# Tuning an antibody Fv against a Treponema hemerythrin-like protein

The most distinctive residue of this site is a lysine on a loop near the target's N terminus, which the starting antibody meets with acidic light-chain side chains. The target is a hemerythrin-like metal-binding domain-containing protein from Treponema. Structures and outcomes here are both computed, so each verdict reflects prediction rather than measured affinity.

Target sequence: MSENAFFKWTDDLSVGFCEIDLHHKKLLLILNKFKDSLELSDADYKAQIGRIIKDLSDYTEYHFSEEEKFMKTYDCPLYETHRKMHEDFIKQVKRGLPVLVTGNKQKGAEFCSFLGNWLLNHIADADHKWAEFIHNEKA

Starting Fv: VH: EVQLVESGGGLIQPGGSLRLSCAASGLTLSFYGLHWVRQAPGKGLEWVSVLSKDGDTHYADSVKGRFTISRNNSKNTLYLQMNSLRAEDTAIYYCARAIQNSLYSWGQGTLVTVSS VL: DIQMTQSPSSVSASVGDRVTITCRASQGIENDVAWYQQKPGKAPQLLIYAANILKSGVPPRFSGSGSGTDFTLTITSLQPEDFASYYCQQTYNTDSYTFGGGTKVEIK

Modelled complex:
């Protein structure tokens, strides 16, 4: 990840589980690739955006599945609410693909901002809640 | 539900000492960077101190050497030890928990008045 | 220390108005700016972090922009509950988290 990445990892985003933290860092990396693609020519953007959104969607589904399995293993009471947040986000990502592949950078920029806002808030708030529960149960 | 509750404020004479507490519920303080921020009556916000997630401490120049930030993990409580108090230390003192280095959760504040 | 120069110090506006508040850092701070709202008699609350990320639950009429040294908080349609003071804070220098001087927004 570039040291000047627009969506930055800070150590206080860590939820205290190394593998989950690596997933979150990877999601930020893909999102920064999306942000960077908006600086390309229209032709280059259109050539790349489909792959970027597919990578985001695929990795998001993988990460959410792993995170939910982790929560279920510890009988986390937040599981159902958290899973619903994940489902709703995945639907929004998938709905964005047809519009974005048209090459409209303005729509691309709006969607990128939405994704960054959602992801950072989700990690900062919702993910810390389940992580604290599990850490407190293990202590 | 995250809750931060400050206590320990009051009236003290210049040169005196006071210890503020910030008790947390719904939040494990040891996972976060923790801050004290103060606000003199009718004035703006002034950052006072941080205890980083890694345990490092930093202070505003105006309080350096007089104030000490610390945490007791078993009590889930943040502290601000204030020594050699001055009239300009009169303020409402807030504790706050950081995420992405921003003050994500705040307490209600406790008033410290330093007056003869 | 990094100085945050916030302007204006106050603004009077009507419900529905667009309000713009600015912060200027004394050096480049990337996008490491937070914005806080403080209603009279209450503790501050985070509105925006990383220059443009709205905290969950903050109304979409609030937005943040800027990078480097110049940052803006915008309220696109002022509501009566937005009567408050607003503060920027730099979060770039993790040794000293300085605030701007504040902006009081008054409803005409």
């Amino acid at each position: 990840m570039s040291e000047n990445a627009f969506f930055k990892w800070t150590d206080d985003l860590s939820v205290g589980f190394c593998e989950i933290d690596l997933h979150h860092k990877k999601l930020l990396l893909i999102l920064n690739k999306f942000k960077d693609s908006l600086e390309l020519s229209d032709a280059d953007y259109k050539a790349q955006i489909g792959r970027i959104i597919k990578d985001l969607s695929d990795y998001t589904e993988y990460h959410f599945s792993e995170e939910e399995k982790f929560m279920k293993t510890y009988d986390c009471p937040l599981y159902e609410t958290h899973r619903k947040m994940h489902e709703d986000f995945i639907k929004q990502v998938k709905r964005g693909l047809p519009v974005l592949v048209t090459g409209n950078k303005q729509k691309g920029a709006e969607f990128c901002s939405f994704l960054g806002n959602w992801l950072l808030n989700h990690i900062a708030d919702a993910d810390h809640k389940w992580a604290e529960f599990i850490h407190n149960e293990k202590a | 539900e995250v809750q931060l509750v400050e206590s320990g404020g009051g009236l003290i004479q210049p040169g005196g000492s006071l210890r503020l507490s910030c008790a947390a519920s719904g939040l494990t303080l040891s996972f976060y960077g923790l801050h004290w921020v103060r606000q003199a009556p009718g004035k703006g916000l002034e950052w006072v101190s941080v205890l980083s997630k890694d345990g490092d401490t930093h202070y505003a120049d105006s309080v350096k050497g007089r104030f000490t930030i610390s945490r007791n993990n078993s009590k889930n409580t943040l502290y601000l030890q204030m020594n050699s108090l001055r009239a300009e230390d009169t303020a409402i003192y807030y504790c706050a928990r950081a995420i992405q280095n921003s003050l994500y959760s705040w307490g209600q504040g406790t008033l410290v008045t330093v007056s003869s | 220390d990094i100085q945050m120069t916030q302007s204006p110090s106050s603004v009077s506006a009507s419900v529905g108005d667009r309000v713009t508040i600015t912060c200027r850092a004394s050096q480049g701070i990337e996008n490491d700016v937070a914005w806080y709202q403080q209603k009279p008699g209450k503790a501050p609350q985070l509105l925006i972090y990383a220059a443009n990320i709205l905290k969950s639950g903050v109304p979409p009429r609030f937005s943040g922009s800027g990078s480097g040294t110049d940052f803006t908080l915008t309220i696109t349609s002022l509501q009566p509950e937005d009567f408050a003071s607003y503060y920027c804070q730099q979060t770039y220098n993790t040794d000293s988290y300085t605030f701007g001087g504040g902006t009081k927004v008054e409803i005409k």

Numbering runs sequentially along each chain, not by an antibody scheme. Each candidate is built on and compared with the reference, the best design so far.

## 1. Light-chain I53W

Light-chain I53, in CDR-L2, rests against target helix residues N117 and L120. Following I53W, predicted binding is greatly reduced, and the starting design remains the reference. The antibody can no longer be placed reliably, so the new contacts are unknown. Tryptophan is probably too bulky for this spot.

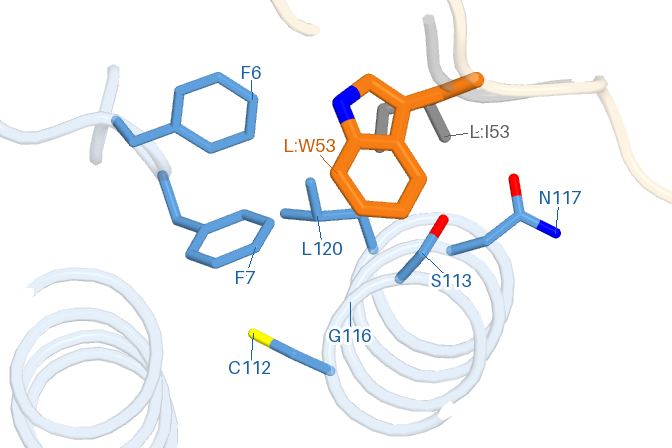
Light-chain I53W, with the old side chain in gray, the new one in orange, and target residues including F6, N117 and L120 in blue. Dashes in these pictures mark polar contacts in a single prediction; the text follows the consensus of the predictions, so the two can differ.

## 2. Heavy-chain S52Y / light-chain N52V

Heavy-chain S52, in CDR-H2, has no lasting target contact, while light-chain N52, in CDR-L2, lies against target F6. With this pair, the binder ends up binding better in the prediction, and both changes are carried forward.

The tyrosine finds no steady partner, and the valine keeps the F6 contact. Hydrogen bonds appear from heavy-chain Q100 to target T10, and from heavy-chain Y104 and light-chain S56 to target D125. A nonpolar valine plausibly suits a phenyl ring better than an amide does, but neither change can be credited separately.

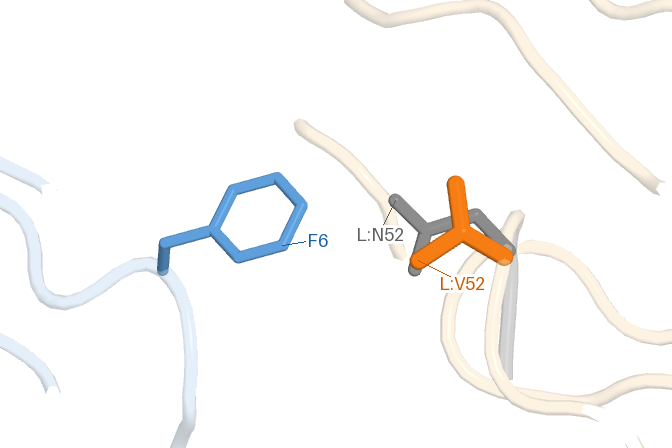
Light-chain N52V beside target F6.

## 3. Heavy-chain Y32L

Heavy-chain Y32, in CDR-H1, leans on target H128 and hydrogen-bonds to target E132. The Y32L candidate is predicted to bind more strongly than the reference, and takes its place.

Leucine only grazes H128, and hydrogen bonds from heavy-chain T28 to target N136 and heavy-chain K53 to the target D11 backbone disappear. In exchange, heavy-chain R97 bonds to the target A124 backbone and heavy-chain I99 reaches target L13. Removing the ring may let CDR-H3 settle more snugly.

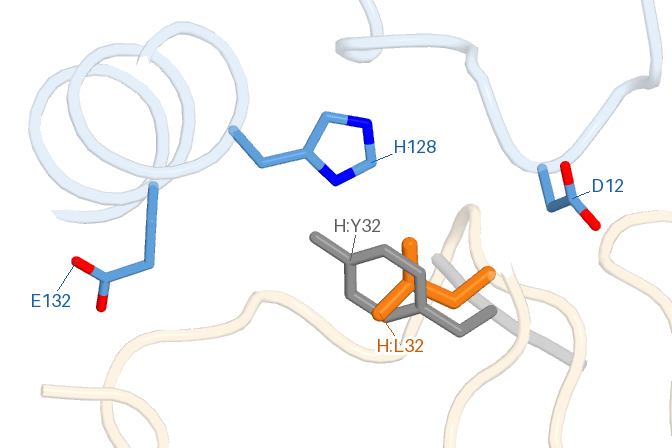
Heavy-chain Y32L with target D12, H128 and E132.

## 4. Light-chain K55Y

Light-chain K55, in CDR-L2, just brushes target N121. By the model's reckoning, K55Y is a far weaker binder than the reference, so the lysine stays.

Tyrosine presses against N121 and hydrogen-bonds to it, but the antibody shifts. Heavy-chain R97 gains a salt bridge to target D125, while heavy-chain F31, K53 and Q100 lose interactions with target G16, D11 and T10, respectively. The local gain seems to come at the expense of the wider interface.

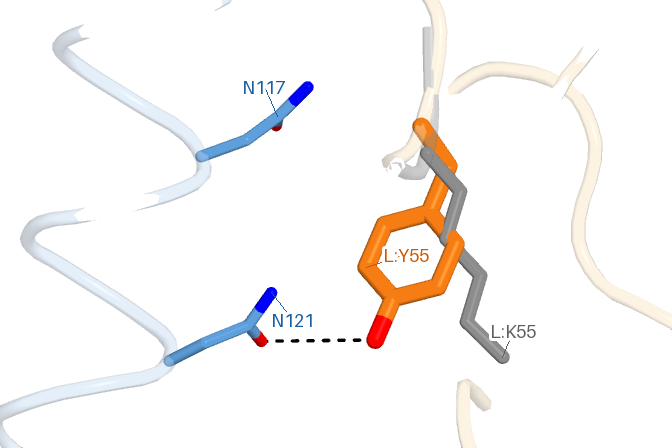
Light-chain K55Y near target N117 and N121, with the old binder laid onto the new pose.

## 5. Heavy-chain Q100N / light-chain K55Y

Heavy-chain Q100, in CDR-H3, hydrogen-bonds along the target at K8, T10 and D12, and touches target L120. Its shortening is paired here with the tyrosine change beside target N121. Q100N/K55Y sharply weakens predicted binding and is dropped.

Asparagine bonds to the target backbone at F6 and K8 but loses T10 and D12. The tyrosine again engages N121, and the antibody again moves. Since K55Y alone does comparable damage, the share due to Q100N is unclear.

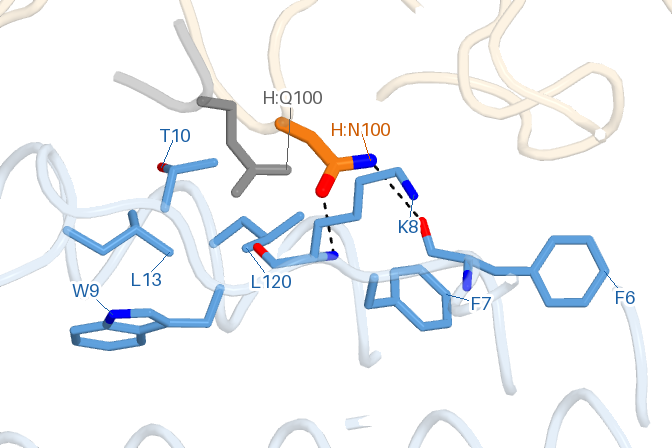
Heavy-chain Q100N with target residues including F6, K8, T10 and L120.

## 6. Light-chain E30N/K55Y

Light-chain E30, in CDR-L1, forms a salt bridge with target K8, and light-chain K55 skims target N121. If you make E30N/K55Y, predicted binding goes down steeply, so neither change is kept.

Asparagine has only faint contact with target E3 and N4, while tyrosine hydrogen-bonds to N121. Heavy-chain N101 also loses its backbone bond to target D12. Giving up the charge pair probably hurts, though K55Y could account for the drop by itself.

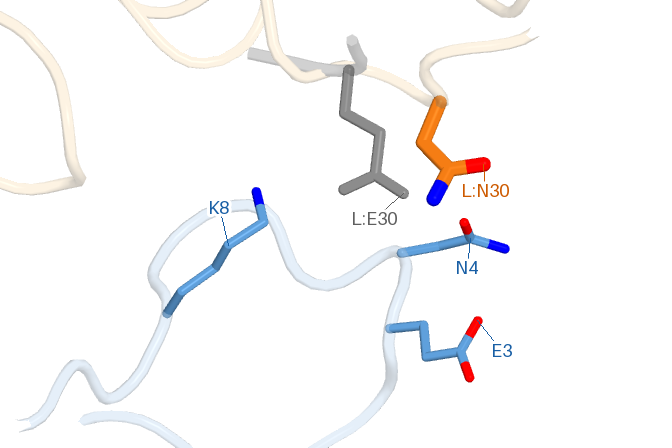
Light-chain E30N with target E3, N4 and K8.

## 7. Heavy-chain I99L

Heavy-chain I99, in CDR-H3, sits against target L13 and A124. Following I99L, modelled binding is reduced, and the reference stands.

Leucine touches the same residues, but other interactions lapse, including hydrogen bonds from heavy-chain R97 to target A124 and light-chain L54 to target N117. Isoleucine branches closer to the backbone, which may help hold the loop in shape.

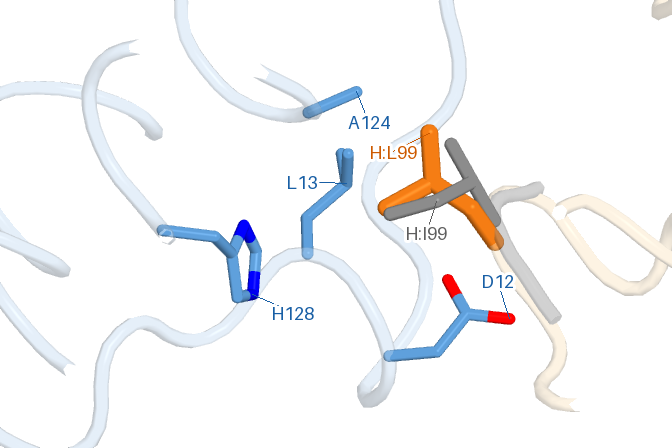
Heavy-chain I99L with target D12, L13, A124 and H128.

## 8. Heavy-chain F31W

Heavy-chain F31, in CDR-H1, covers target S14, V15, G16 and H135. As for F31W, the binder is expected to bind about as well as before, and phenylalanine is retained.

Tryptophan keeps V15, G16 and H135 and trades S14 for target H128. Heavy-chain I99 also gains H128 while losing target L13. This patch seems to have room for a larger ring, with gains and losses roughly cancelling.

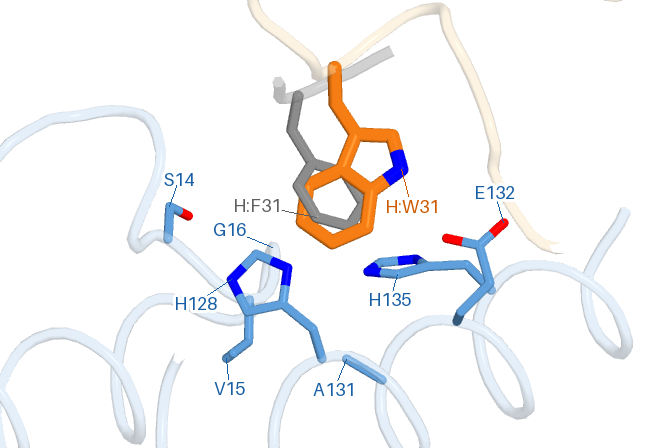
Heavy-chain F31W with target residues including S14, V15, G16, H128 and H135.

## 9. Light-chain V52S/K55Y

Light-chain V52 contacts target F6, and light-chain K55 lies at the edge of target N121. Assessed against the target, V52S/K55Y is predicted to bind far less strongly than the reference, and is set aside.

Serine scarcely reaches target F6 and N117, and this time tyrosine hardly meets N121. Heavy-chain Y104 loses its hydrogen bond to target D125. Poorer cover of F6 may contribute, but K55Y again clouds the reading.

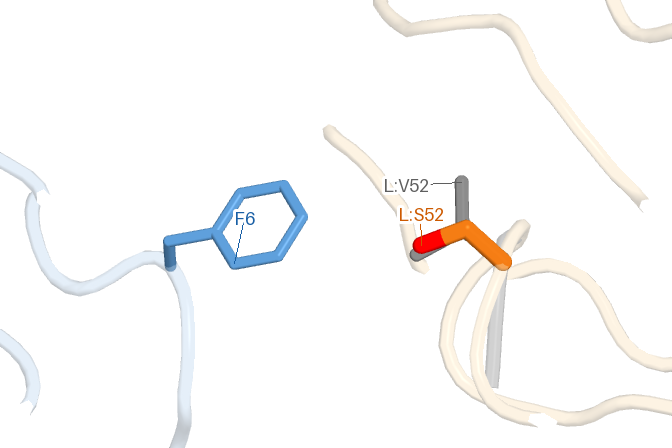
Light-chain V52S beside target F6.

## 10. Heavy-chain Q100N / light-chain V52S

Heavy-chain Q100 links target K8, T10 and D12 with L120, while light-chain V52 rests on target F6. By the model's reckoning, Q100N/V52S is a weaker binder than the reference, which is unchanged.

Asparagine still bonds to K8, T10 and D12 but falls short of L120, and serine makes only glancing contact with F6. Both smaller side chains give up hydrophobic contact, a likely cause of the decline, though their contributions cannot be separated.

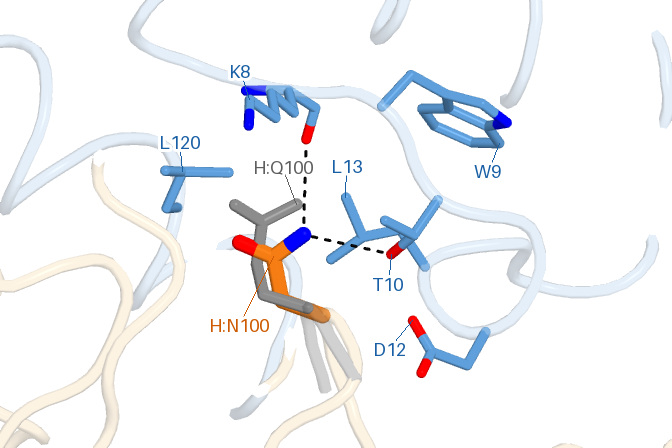
Heavy-chain Q100N with target residues including K8, T10, D12 and L120.

## 11. Heavy-chain F31Y/A98L

Heavy-chain F31 spans the target's S14 to G16 loop and H135, and heavy-chain A98, in CDR-H3, lightly touches target D12. F31Y/A98L weakens predicted binding and is not kept.

Tyrosine holds on to H135 but leaves the loop, and leucine presses against D12. The hydroxyl may fit poorly where phenylalanine and tryptophan both sit, or the greasy leucine may crowd an aspartate that prefers polar company.

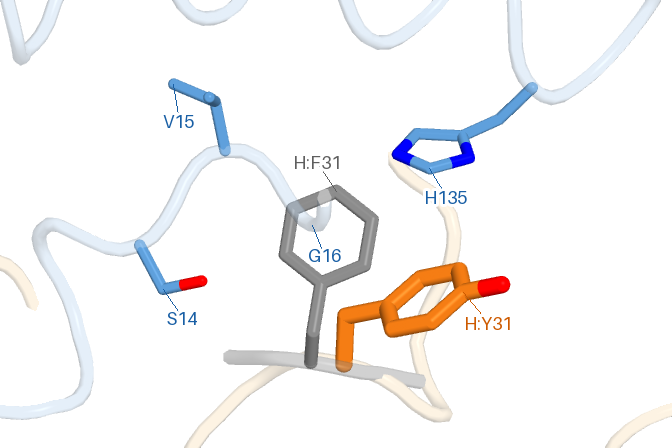
Heavy-chain F31Y with target S14, V15, G16 and H135.

## 12. Heavy-chain N101D/Y104V

In CDR-H3, heavy-chain N101 bonds through its backbone to target D12. Heavy-chain Y104 lies over target A124 and D125 and hydrogen-bonds to N121 and D125. If you make N101D/Y104V, predicted binding goes far down, and the reference holds.

No dependable bound arrangement emerges. Aspartate may repel D12, and valine has neither the reach nor the hydroxyl of tyrosine, so either change could be responsible.

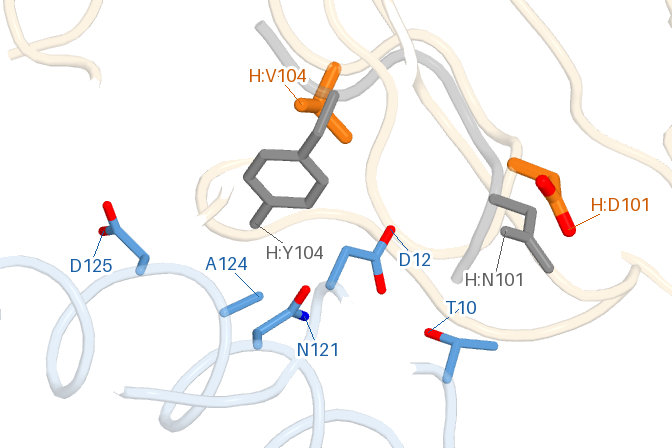
Heavy-chain N101D/Y104V with target T10, D12, N121, A124 and D125.

## 13. Heavy-chain T57I / light-chain E30Y

Heavy-chain T57, in CDR-H2, has no consistent target partner, whereas light-chain E30 pairs with target K8. Following T57I/E30Y, computed binding is reduced, and both changes are discarded.

Isoleucine likewise finds no partner, and tyrosine merely brushes target E3. The lost salt bridge is the likelier cause, and it is also missing with E30N, although neither candidate changes that position alone.

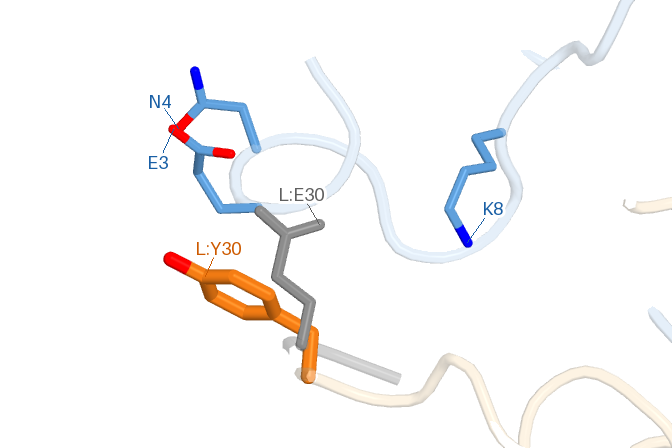
Light-chain E30Y with target E3, N4 and K8.

## 14. Light-chain Y49T/I53D

Light-chain Y49, a framework residue, touches target L120 and hydrogen-bonds to target N121. Light-chain I53 covers target N117 and L120. With Y49T/I53D, the binder ends up binding much worse in the prediction, so the reference stays.

The antibody's placement is too uncertain to read contacts from. Shrinking the tyrosine and putting a charge beside L120 probably strips that leucine of its nonpolar surroundings.

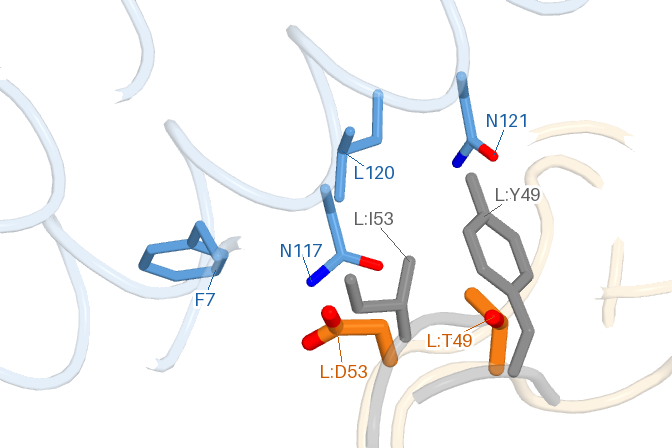
Light-chain Y49T/I53D, laid onto the earlier design's pose, with target F7, N117, L120 and N121.

## 15. Light-chain K55R

Light-chain K55 has only marginal contact with target N121. The K55R candidate is predicted to bind about as strongly as the reference, and is not adopted.

Arginine touches N121 just as lightly. Set beside K55Y, this suggests that the position prefers a flexible, positively charged side chain to a rigid ring, even with so little direct contact.

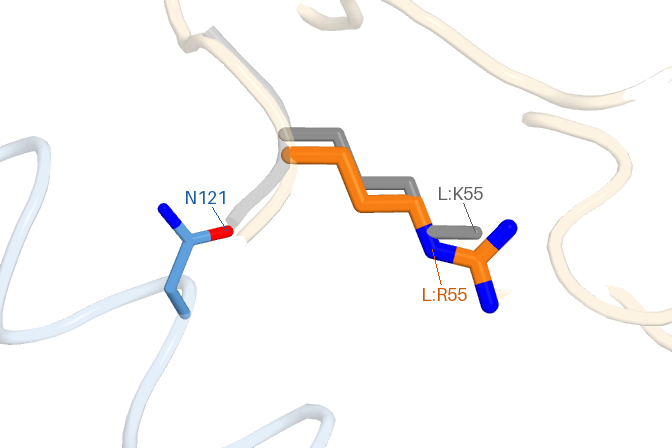
Light-chain K55R beside target N121.

## 16. Heavy-chain K53H/Q100Y

Heavy-chain K53, in CDR-H2, lies against target D11, and heavy-chain Q100 bonds to target K8, T10 and D12. By the model's reckoning, K53H/Q100Y is a much weaker binder than the reference, and is left behind.

Histidine makes no lasting contact. Tyrosine nestles among target K8, T10, L13 and L120 and keeps the bonds to K8 and D12, but the T10 hydrogen bonds vanish, as does the one from light-chain N31 to K8. Extra packing apparently fails to offset the lost polar interactions, the removal of a positive charge near D11, or both.

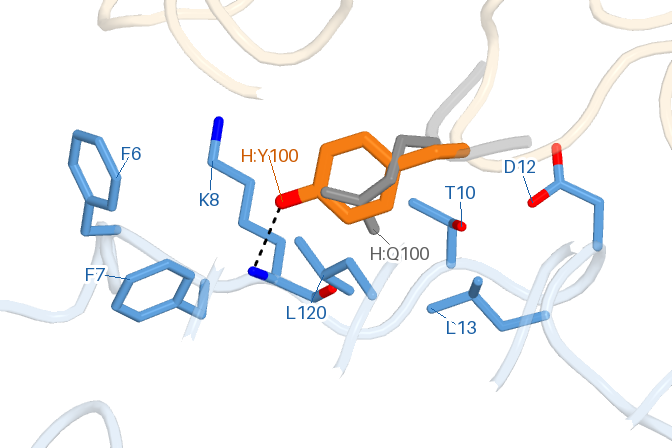
Heavy-chain Q100Y with target residues including K8, T10, D12, L13 and L120.

## The best design and what the target wants

Candidate 3 is the best overall, combining heavy-chain Y32L/S52Y with light-chain N52V. It is predicted to bind far better than the starting design, and its interface is modelled with confidence.

Final Fv: VH: EVQLVESGGGLIQPGGSLRLSCAASGLTLSFLGLHWVRQAPGKGLEWVSVLYKDGDTHYADSVKGRFTISRNNSKNTLYLQMNSLRAEDTAIYYCARAIQNSLYSWGQGTLVTVSS VL: DIQMTQSPSSVSASVGDRVTITCRASQGIENDVAWYQQKPGKAPQLLIYAAVILKSGVPPRFSGSGSGTDFTLTITSLQPEDFASYYCQQTYNTDSYTFGGGTKVEIK

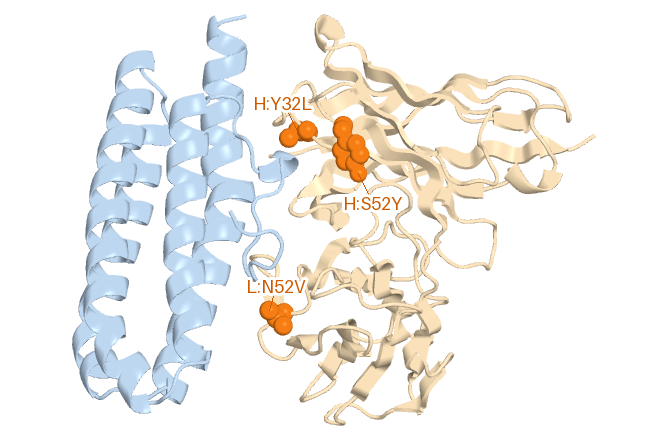
The whole final complex, with the target in pale blue, the binder in pale orange and the side chains that differ from the start as orange spheres.

Around target K8, the predictions favor acidic light-chain E30 and D32, with light-chain N31 hydrogen-bonding between them. Against target F6 and L120, they favor modest nonpolar side chains, light-chain V52 and I53, alongside the ring of light-chain Y49.

In CDR-H3, the favored set is branched heavy-chain I99 on target L13 and A124, the long amide of heavy-chain Q100 along K8 to D12, neutral heavy-chain N101 beside D12, and heavy-chain Y104 bonding to N121 and D125. Heavy-chain position 31 accepts phenylalanine or tryptophan, and heavy-chain position 32 does better with leucine than tyrosine.

The clearest things to avoid, each predicted from a single change, are tryptophan at light-chain 53, tyrosine in place of lysine or arginine at light-chain 55, and leucine at heavy-chain 99. Paired changes argue more tentatively against removing an acid near target K8, adding one near target D12 or L120, or resizing heavy-chain Q100.